# Nanobody substitutions against a Holdemania PTS EIIA protein

The target is a PTS EIIA type-4 domain-containing protein from Holdemania.

Target sequence: MFKIALASHGSLCRGMRETARLFTQDVSFIQIFPFYEENPESDAEAQLDAWIQDIHEEDVVVMLTDILWGSVNQKIMLKLQNRTNVHIVTGLNLPLLLEMITMEPQSVTPELISEKVKSCRDSIAFMREVTVEFQDGDE

Starting nanobody, numbered sequentially along the chain: EVQLVESGGGLVQPGGSLTLSCAASGFTIDDMNLAWYRQAPGKKRELVAFIFDDDDTDYMKSVKGRFTISRDNAKNSVYLQMNSLRAEDTAVYYCAAFDVIERLRYWGQGTLVTVSS

Co-folded model of the target and the binder:
């Protein structure tokens, strides 16, 4: 089964899943783990542990975290770093999420994930520096 | 000069104990997250233990209950107490410090721990 999860400081992951509804009909398959919420209704770490127990060897799992080397990323690494069917990617943003939800599960490899990440870095751009597709060669 | 310097590695028998120390210089650890990593020959470097800036701790499954990470901000140092050592714990151990806000990442040079009869 293809599984996607988002883990973040606070409600970032909740907002990302909610925003994804504008681009796809069904986001119920996107699991979220918001850590450090001011008024949590549930224990995010306990929910994460329960979700991890439901990961089977045949599953393809993508786990997105917010900040490289941050506490959420490190919690995820401690639990999942040695699971070969789990692909952990940090630097969650909306382009990255949209790339991950549109992948074909059968095609997911570490190489494909790496290619998607490289491509998504280009979507963080200072628009003053963005080159127009066609430049007039008057000079 | 910014440095993290590990010490306390060595040869120890299975079931023994060892304390690793990591002294920071050129920066203070007070608001940083601190970690110990290890790398056995031919293996990937793996996260072993993590201590957050609020002193909460977490561990990889295979060391939980045997290893304890701690920090002493007054001595600008982080420690790894290793008990009930196994042959599988043989590795080079690295300390690390992270400040996400300032985008600082510091790594030590490593100290070798060998668990062998």
């Amino acid at each position: 089964m293809f599984k996607i999860a988002l883990a973040s400081h606070g409600s970032l992951c909740r907002g990302m899943r909610e925003t994804a509804r504008l681009f796809t009909q069904d986001v119920s398959f996107i699991q979220i783990f918001p850590f450090y919420e001011e008024n949590p209704e549930s224990d995010a770490e306990a929910q994460l542990d329960a979700w991890i127990q439901d990961i089977h060897e045949e599953d393809v799992v993508v786990m997105l975290t917010d900040i490289l080397w941050g506490s959420v990323n490190q919690k995820i690494m401690l639990k999942l770093q040695n699971r070969t069917n789990v692909h952990i990617v940090t630097g969650l943003n909306l382009p990255l999420l949209l790339e991950m939800i549109t992948m074909e599960p059968q095609s997911v490899t570490p190489e494909l994930i790496s290619e998607k990440v490289k491509s998504c870095r280009d979507s963080i751009a200072f628009m003053r520096e963005v080159t127009v597709e066609f430049q007039d060669g008057d000079e | 000069e910014v440095q993290l310097v590990e010490s306390g590695g060595g040869l120890v028998q299975p079931g023994g104990s060892l304390t690793l120390s990591c002294a920071a210089s050129g920066f203070t650890i007070d608001d940083m997250n601190l970690a110990w990593y290890r790398q056995a020959p031919g293996k990937k470097r793996e996260l072993v233990a993590f201590i957050f800036d609020d002193d909460d701790t977490d561990y990889m499954k295979s060391v939980k209950g045997r290893f304890t990470i701690s920090r002493d901000n007054a001595k600008n140092s982080v420690y790894l107490q290793m008990n009930s050592l196994r042959a599988e714990d043989t590795a080079v151990y690295y300390c690390a410090a992270f400040d996400v806000i300032e985008r600082l990442r510091y790594w030590g040079q490593g100290t070798l721990v060998t668990v062998s009869s």

Every structure here is predicted, and every effect on binding comes from a computed score rather than a measurement.

## CDR3 beside target Ile67

Q: The starting nanobody is the current lead, and its CDR3 residue Val100 rests against target Ile67. What does p.Val100Thr do?

A: The mutant is inferior by the score and is dropped. It cannot be placed reliably on the target. Threonine resembles valine in shape, so its polar hydroxyl probably suits this nonpolar contact poorly.

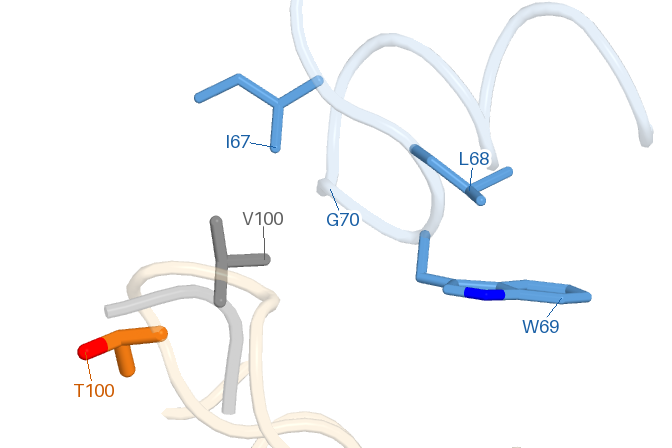
The p.Val100Thr mutant is overlaid on the lead's pose, with the old side chain gray, the new one orange, and target Ile67, Leu68, Trp69 and Gly70 blue. Each close-up shows one of several predicted models, with close polar atoms joined by dashes; the discussion ignores those that don't recur across predictions.

Q: How does p.Val100Ile, which adds a carbon at the same Ile67 contact, compare?

A: It scores about the same, so valine stays. Isoleucine reaches target Gly70 as well as Ile67, but the extra contact brings no evident benefit.

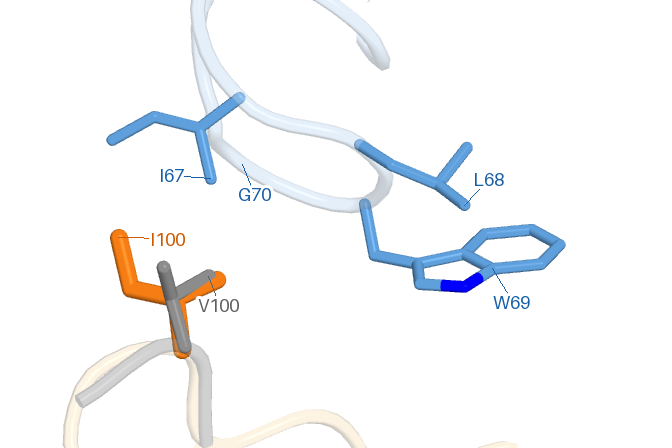
Substitution p.Val100Ile is shown with target Ile67, Leu68, Trp69 and Gly70.

## CDR2 and the region around target Leu78

Q: Binder Tyr59 only grazes target Leu78. What follows from p.Tyr59Leu?

A: The score hardly moves, and the lead stands. Leucine brushes Leu78 just as lightly, suggesting a peripheral position.

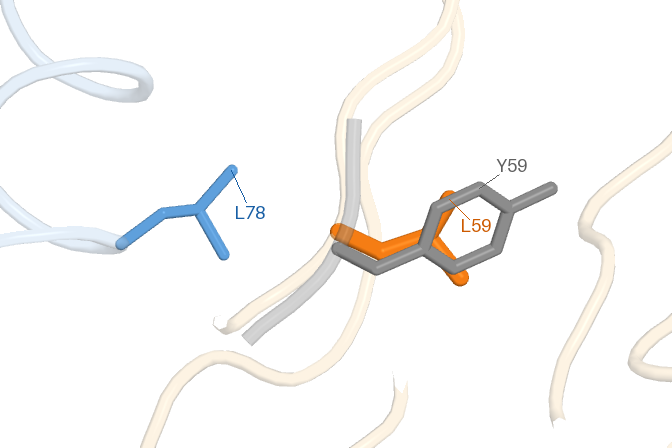
Substitution p.Tyr59Leu appears beside target Leu78.

Q: Binder Asp55 makes no lasting contact with the target. Does removing its side chain through p.Asp55Gly matter?

A: Not appreciably by the score, and the substitution is not kept. Glycine also forms no stable contact, which likely explains the tie.

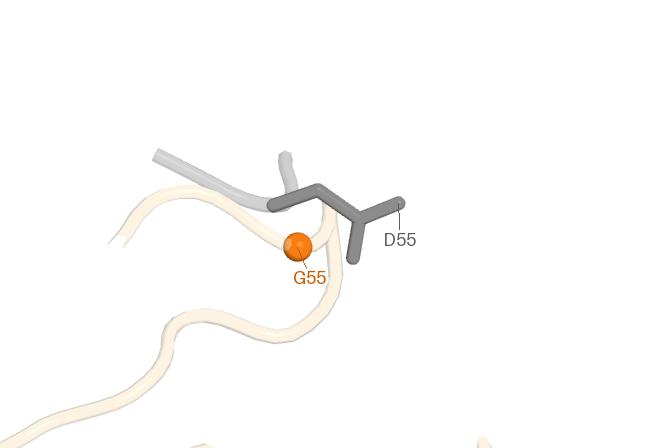
Substitution p.Asp55Gly is shown with no target residue near enough to draw.

Q: Binder Asp58 touches target Leu78 and lies near the similarly charged target Glu45. How does p.Asp58Met fare?

A: It is roughly level with the current lead, which is retained. In a shifted pose, methionine meets target Gln74, Lys75 and Leu78. Binder Tyr37 and Phe50 gain contacts with target Trp69 and Ser71, respectively, and binder Glu102 hydrogen-bonds to target His9, while binder Arg105 leaves Trp69. The gains and losses may cancel.

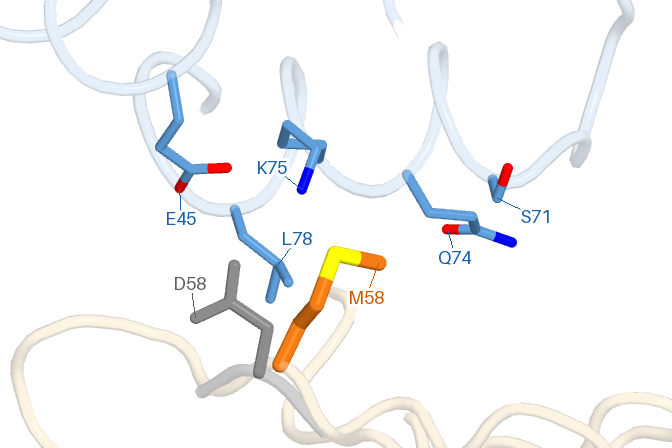
Target Glu45, Ser71, Gln74, Lys75 and Leu78 are drawn around p.Asp58Met.

Q: What if p.Asp58Arg reverses the charge near target Glu45?

A: The result is inferior by the score, and aspartate remains. No dependable pose emerges. Arginine might attract Glu45, but its bulk or repulsion from nearby target Lys75 could outweigh that.

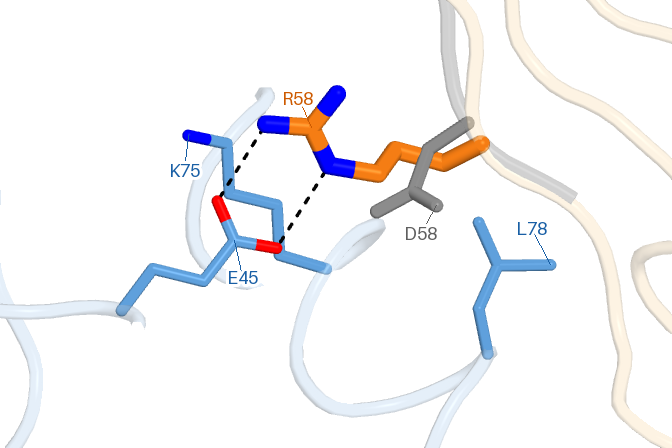
Substitution p.Asp58Arg is shown with target Glu45, Lys75 and Leu78.

## Target Trp69 and the adjoining helix

Q: In CDR1, Asn33 lightly brushes target Trp69. What is the effect of p.Asn33Thr?

A: The mutant and the current lead are essentially tied, so asparagine stays. Threonine holds no steady contact, while binder Phe50 picks up target Lys75 and Leu78. The original touch probably contributes little.

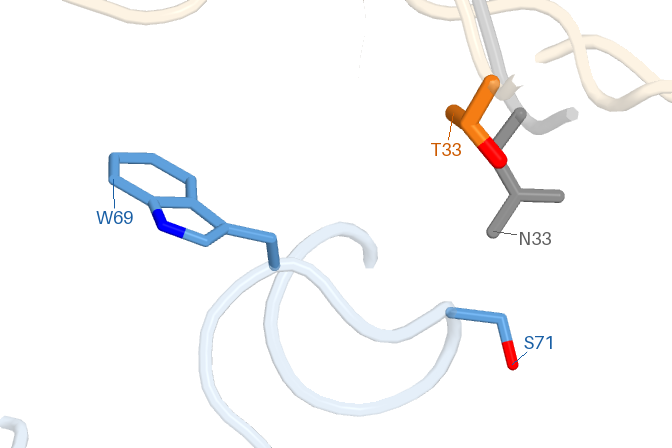
Substitution p.Asn33Thr appears with target Trp69 and Ser71.

Q: In CDR3, Phe98 lies against target Trp69. What happens with p.Phe98Arg?

A: This mutant is far inferior by the score and is discarded. Its placement is uncertain, but exchanging an aromatic ring for a charged group plausibly disrupts nonpolar packing with the tryptophan.

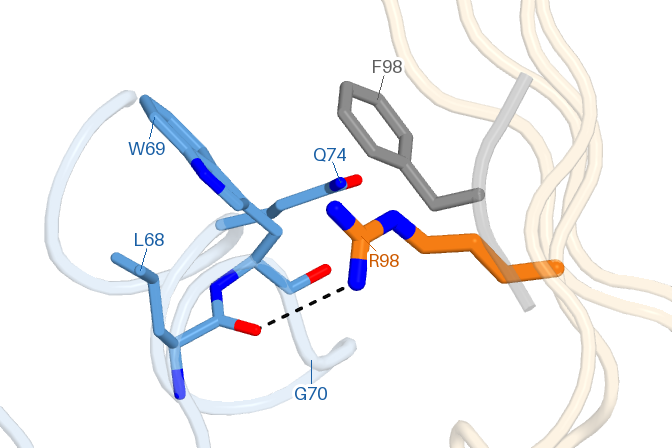
Target Leu68, Trp69, Gly70 and Gln74 are drawn around p.Phe98Arg.

Q: Binder Asp58 still sits by target Leu78 and Glu45. How does p.Asp58Ile compare?

A: By the score it is far inferior, leaving the lead unchanged. There is no trustworthy pose to inspect. Since methionine is tolerated, isoleucine's branching near the backbone is a likelier cause than loss of charge.

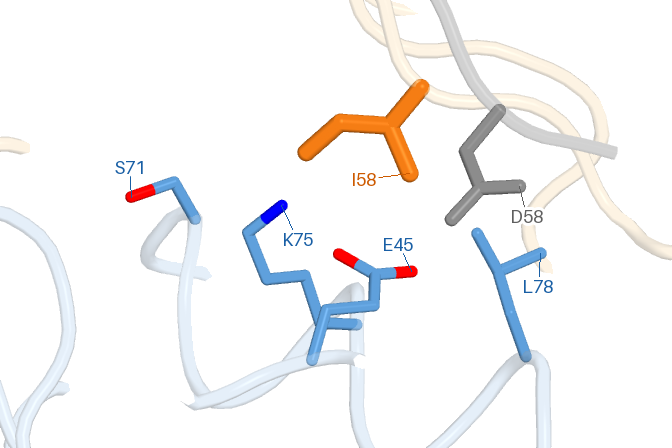
Substitution p.Asp58Ile is shown with target Glu45, Ser71, Lys75 and Leu78.

Q: And p.Asp58Lys, which puts an unbranched, positive side chain by the same target residues?

A: It too is far inferior by the score and is set aside. Its pose is unresolved. Together with arginine, it suggests that positive charge is unwelcome here, perhaps because of target Lys75.

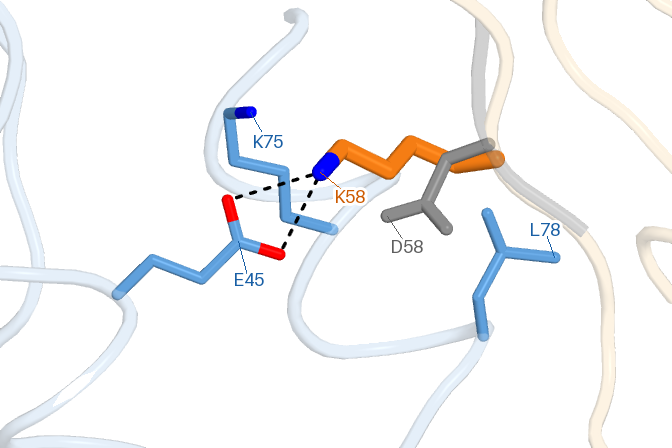
Substitution p.Asp58Lys appears with target Glu45, Lys75 and Leu78.

Q: Arg105 in CDR3 leans on target Trp69. What does p.Arg105Phe do?

A: Far superior by the score, this mutant becomes the current lead. Phenylalanine contacts the same tryptophan, so the gain probably reflects a better chemical match: an uncharged ring joins binder Phe98 and Trp107 around Trp69.

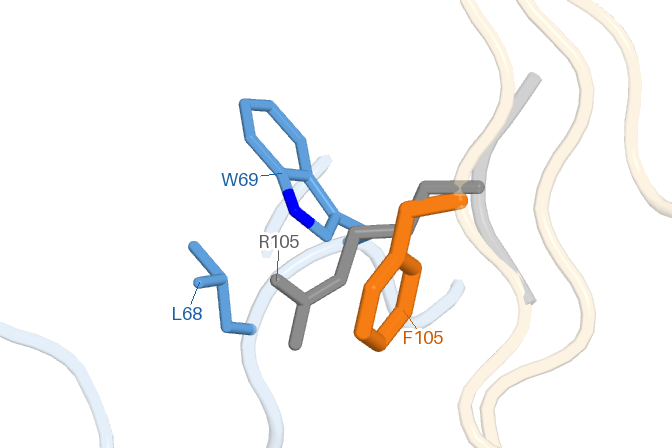
Substitution p.Arg105Phe is shown beside target Leu68 and Trp69.

Q: In this lead, binder Val100 touches both target Ile67 and Trp69. What follows from p.Val100Gly?

A: The score rates it far inferior, so valine is retained. Glycine makes no stable contact, and binder Phe105 loses Trp69. Binder Tyr37 gains Trp69, and binder Glu102 packs against and hydrogen-bonds to target His9, apparently without compensating. Taken with threonine and isoleucine, this points to a need for nonpolar bulk at position 100.

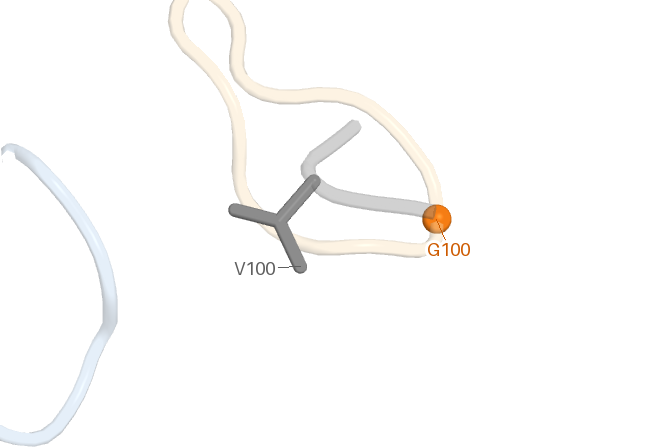
For p.Val100Gly, the earlier binder is overlaid on the new pose, with no target residue near enough to draw.

## CDR2 facing target Ser71

Q: Binder Phe50 sits against target Ser71 and Gln74. How does p.Phe50Ile fare?

A: It is superior by the score and is carried forward alongside Phe105. Isoleucine keeps Gln74 but releases Ser71, which now hydrogen-bonds to binder Asn33. The smaller side chain may let the target helix settle more comfortably.

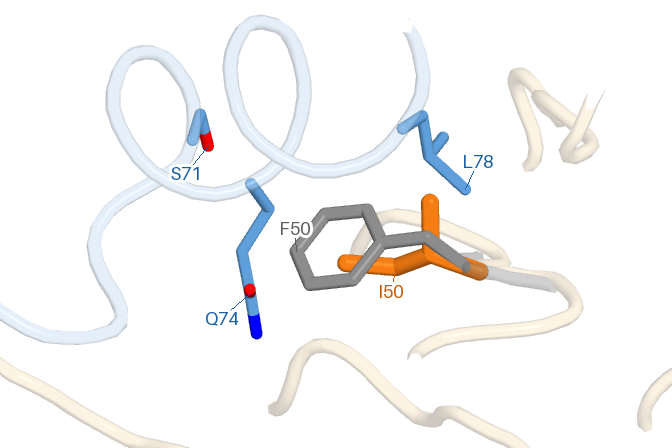
Target Ser71, Gln74 and Leu78 are drawn around p.Phe50Ile.

Q: Nearby, binder Phe52 contacts target Ser71 and Lys75. What is the effect of p.Phe52Leu?

A: The mutant proves superior by the score and takes over as the current lead. Leucine retains only Ser71, and the Asn33 hydrogen bond disappears. However, binder Ile50 reaches target Leu78 and binder Phe98 reaches target Gln74, suggesting that less bulk lets neighbouring residues fit more closely.

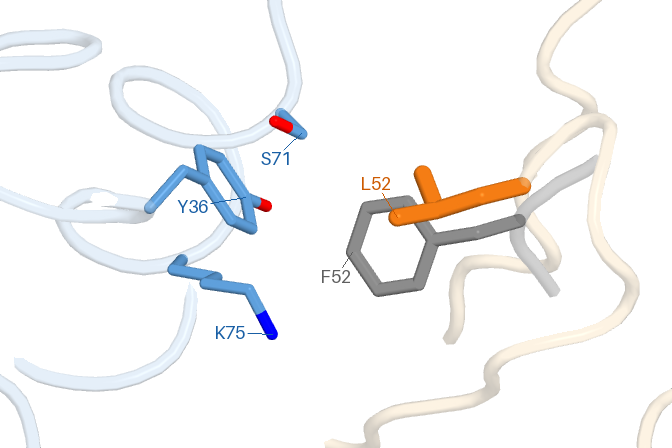
Substitution p.Phe52Leu appears with target Tyr36, Ser71 and Lys75.

## CDR3 between target Trp69 and Gln74

Q: Binder Phe98 now touches both target Trp69 and Gln74. What happens with p.Phe98Met?

A: The mutant is inferior by the score and is not kept. Methionine holds Trp69 but misses Gln74, and binder Trp107 loses Trp69. A flexible chain may support this cluster less well than a flat ring.

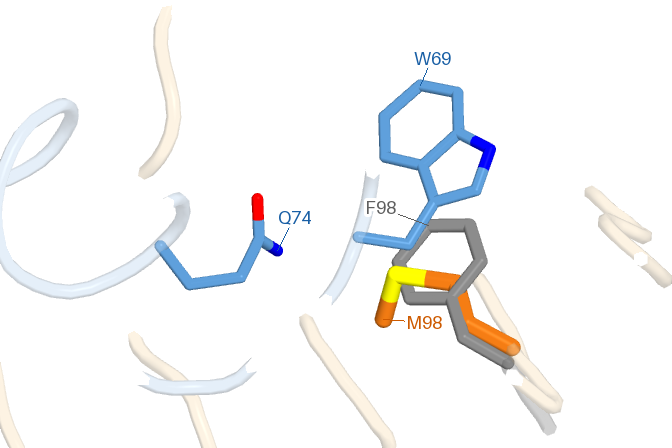
Substitution p.Phe98Met is shown with target Trp69 and Gln74.

Q: What about p.Phe98Tyr, which adds a hydroxyl to the ring touching those two residues?

A: Tyrosine is also inferior by the score, so phenylalanine stays. Like methionine, it keeps Trp69 while its Gln74 contact and Trp107's contact with Trp69 vanish. The hydroxyl may be too bulky or polar for this space.

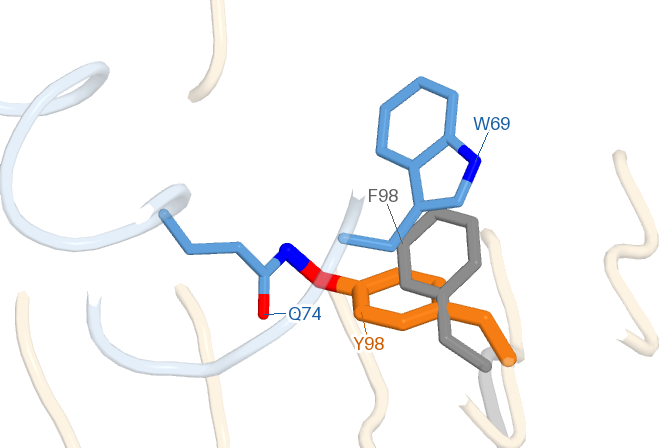
Target Trp69 and Gln74 are drawn beside p.Phe98Tyr.

## The whole interface

The best design combines p.Phe50Ile, p.Phe52Leu and p.Arg105Phe. It is far superior to the start by the score, and its interface is predicted with confidence.

Final sequence: EVQLVESGGGLVQPGGSLTLSCAASGFTIDDMNLAWYRQAPGKKRELVAIILDDDDTDYMKSVKGRFTISRDNAKNSVYLQMNSLRAEDTAVYYCAAFDVIERLFYWGQGTLVTVSS

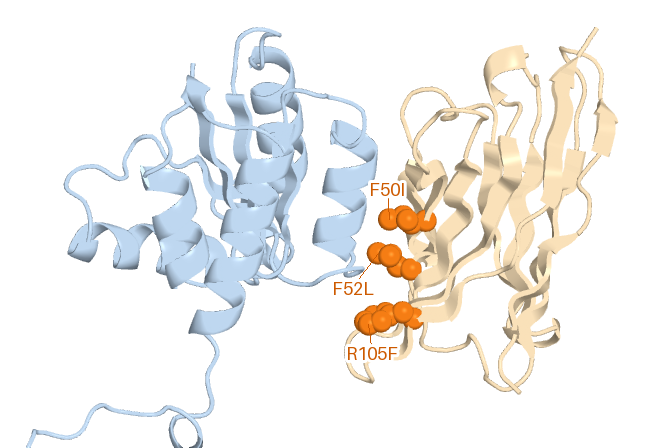
The final complex shows the target in pale blue and the binder in pale orange, with side chains that differ from the start as orange spheres.

The predictions favor a nonpolar, largely aromatic cluster around target Trp69: binder Phe98, Phe105 and Trp107, with valine at position 100 also covering target Ile67. Along the target helix, they prefer the smaller isoleucine and leucine to phenylalanine at binder positions 50 and 52.

Modelled polar contacts, untested by substitution, complete the interface. Binder framework residues Tyr37 and Glu46 hydrogen-bond to target Gln74 and Asn82, respectively, and binder Asp56 forms a salt bridge with target Lys75. Binder Leu47 lies against target Gln74 and Leu78 and makes a backbone hydrogen bond with Gln81.

On the binder, the predictions argue against threonine or glycine at 100, and arginine, methionine or tyrosine at 98. At 58 they accept aspartate or methionine but disfavor isoleucine and positive charge, despite the nearby target Glu45.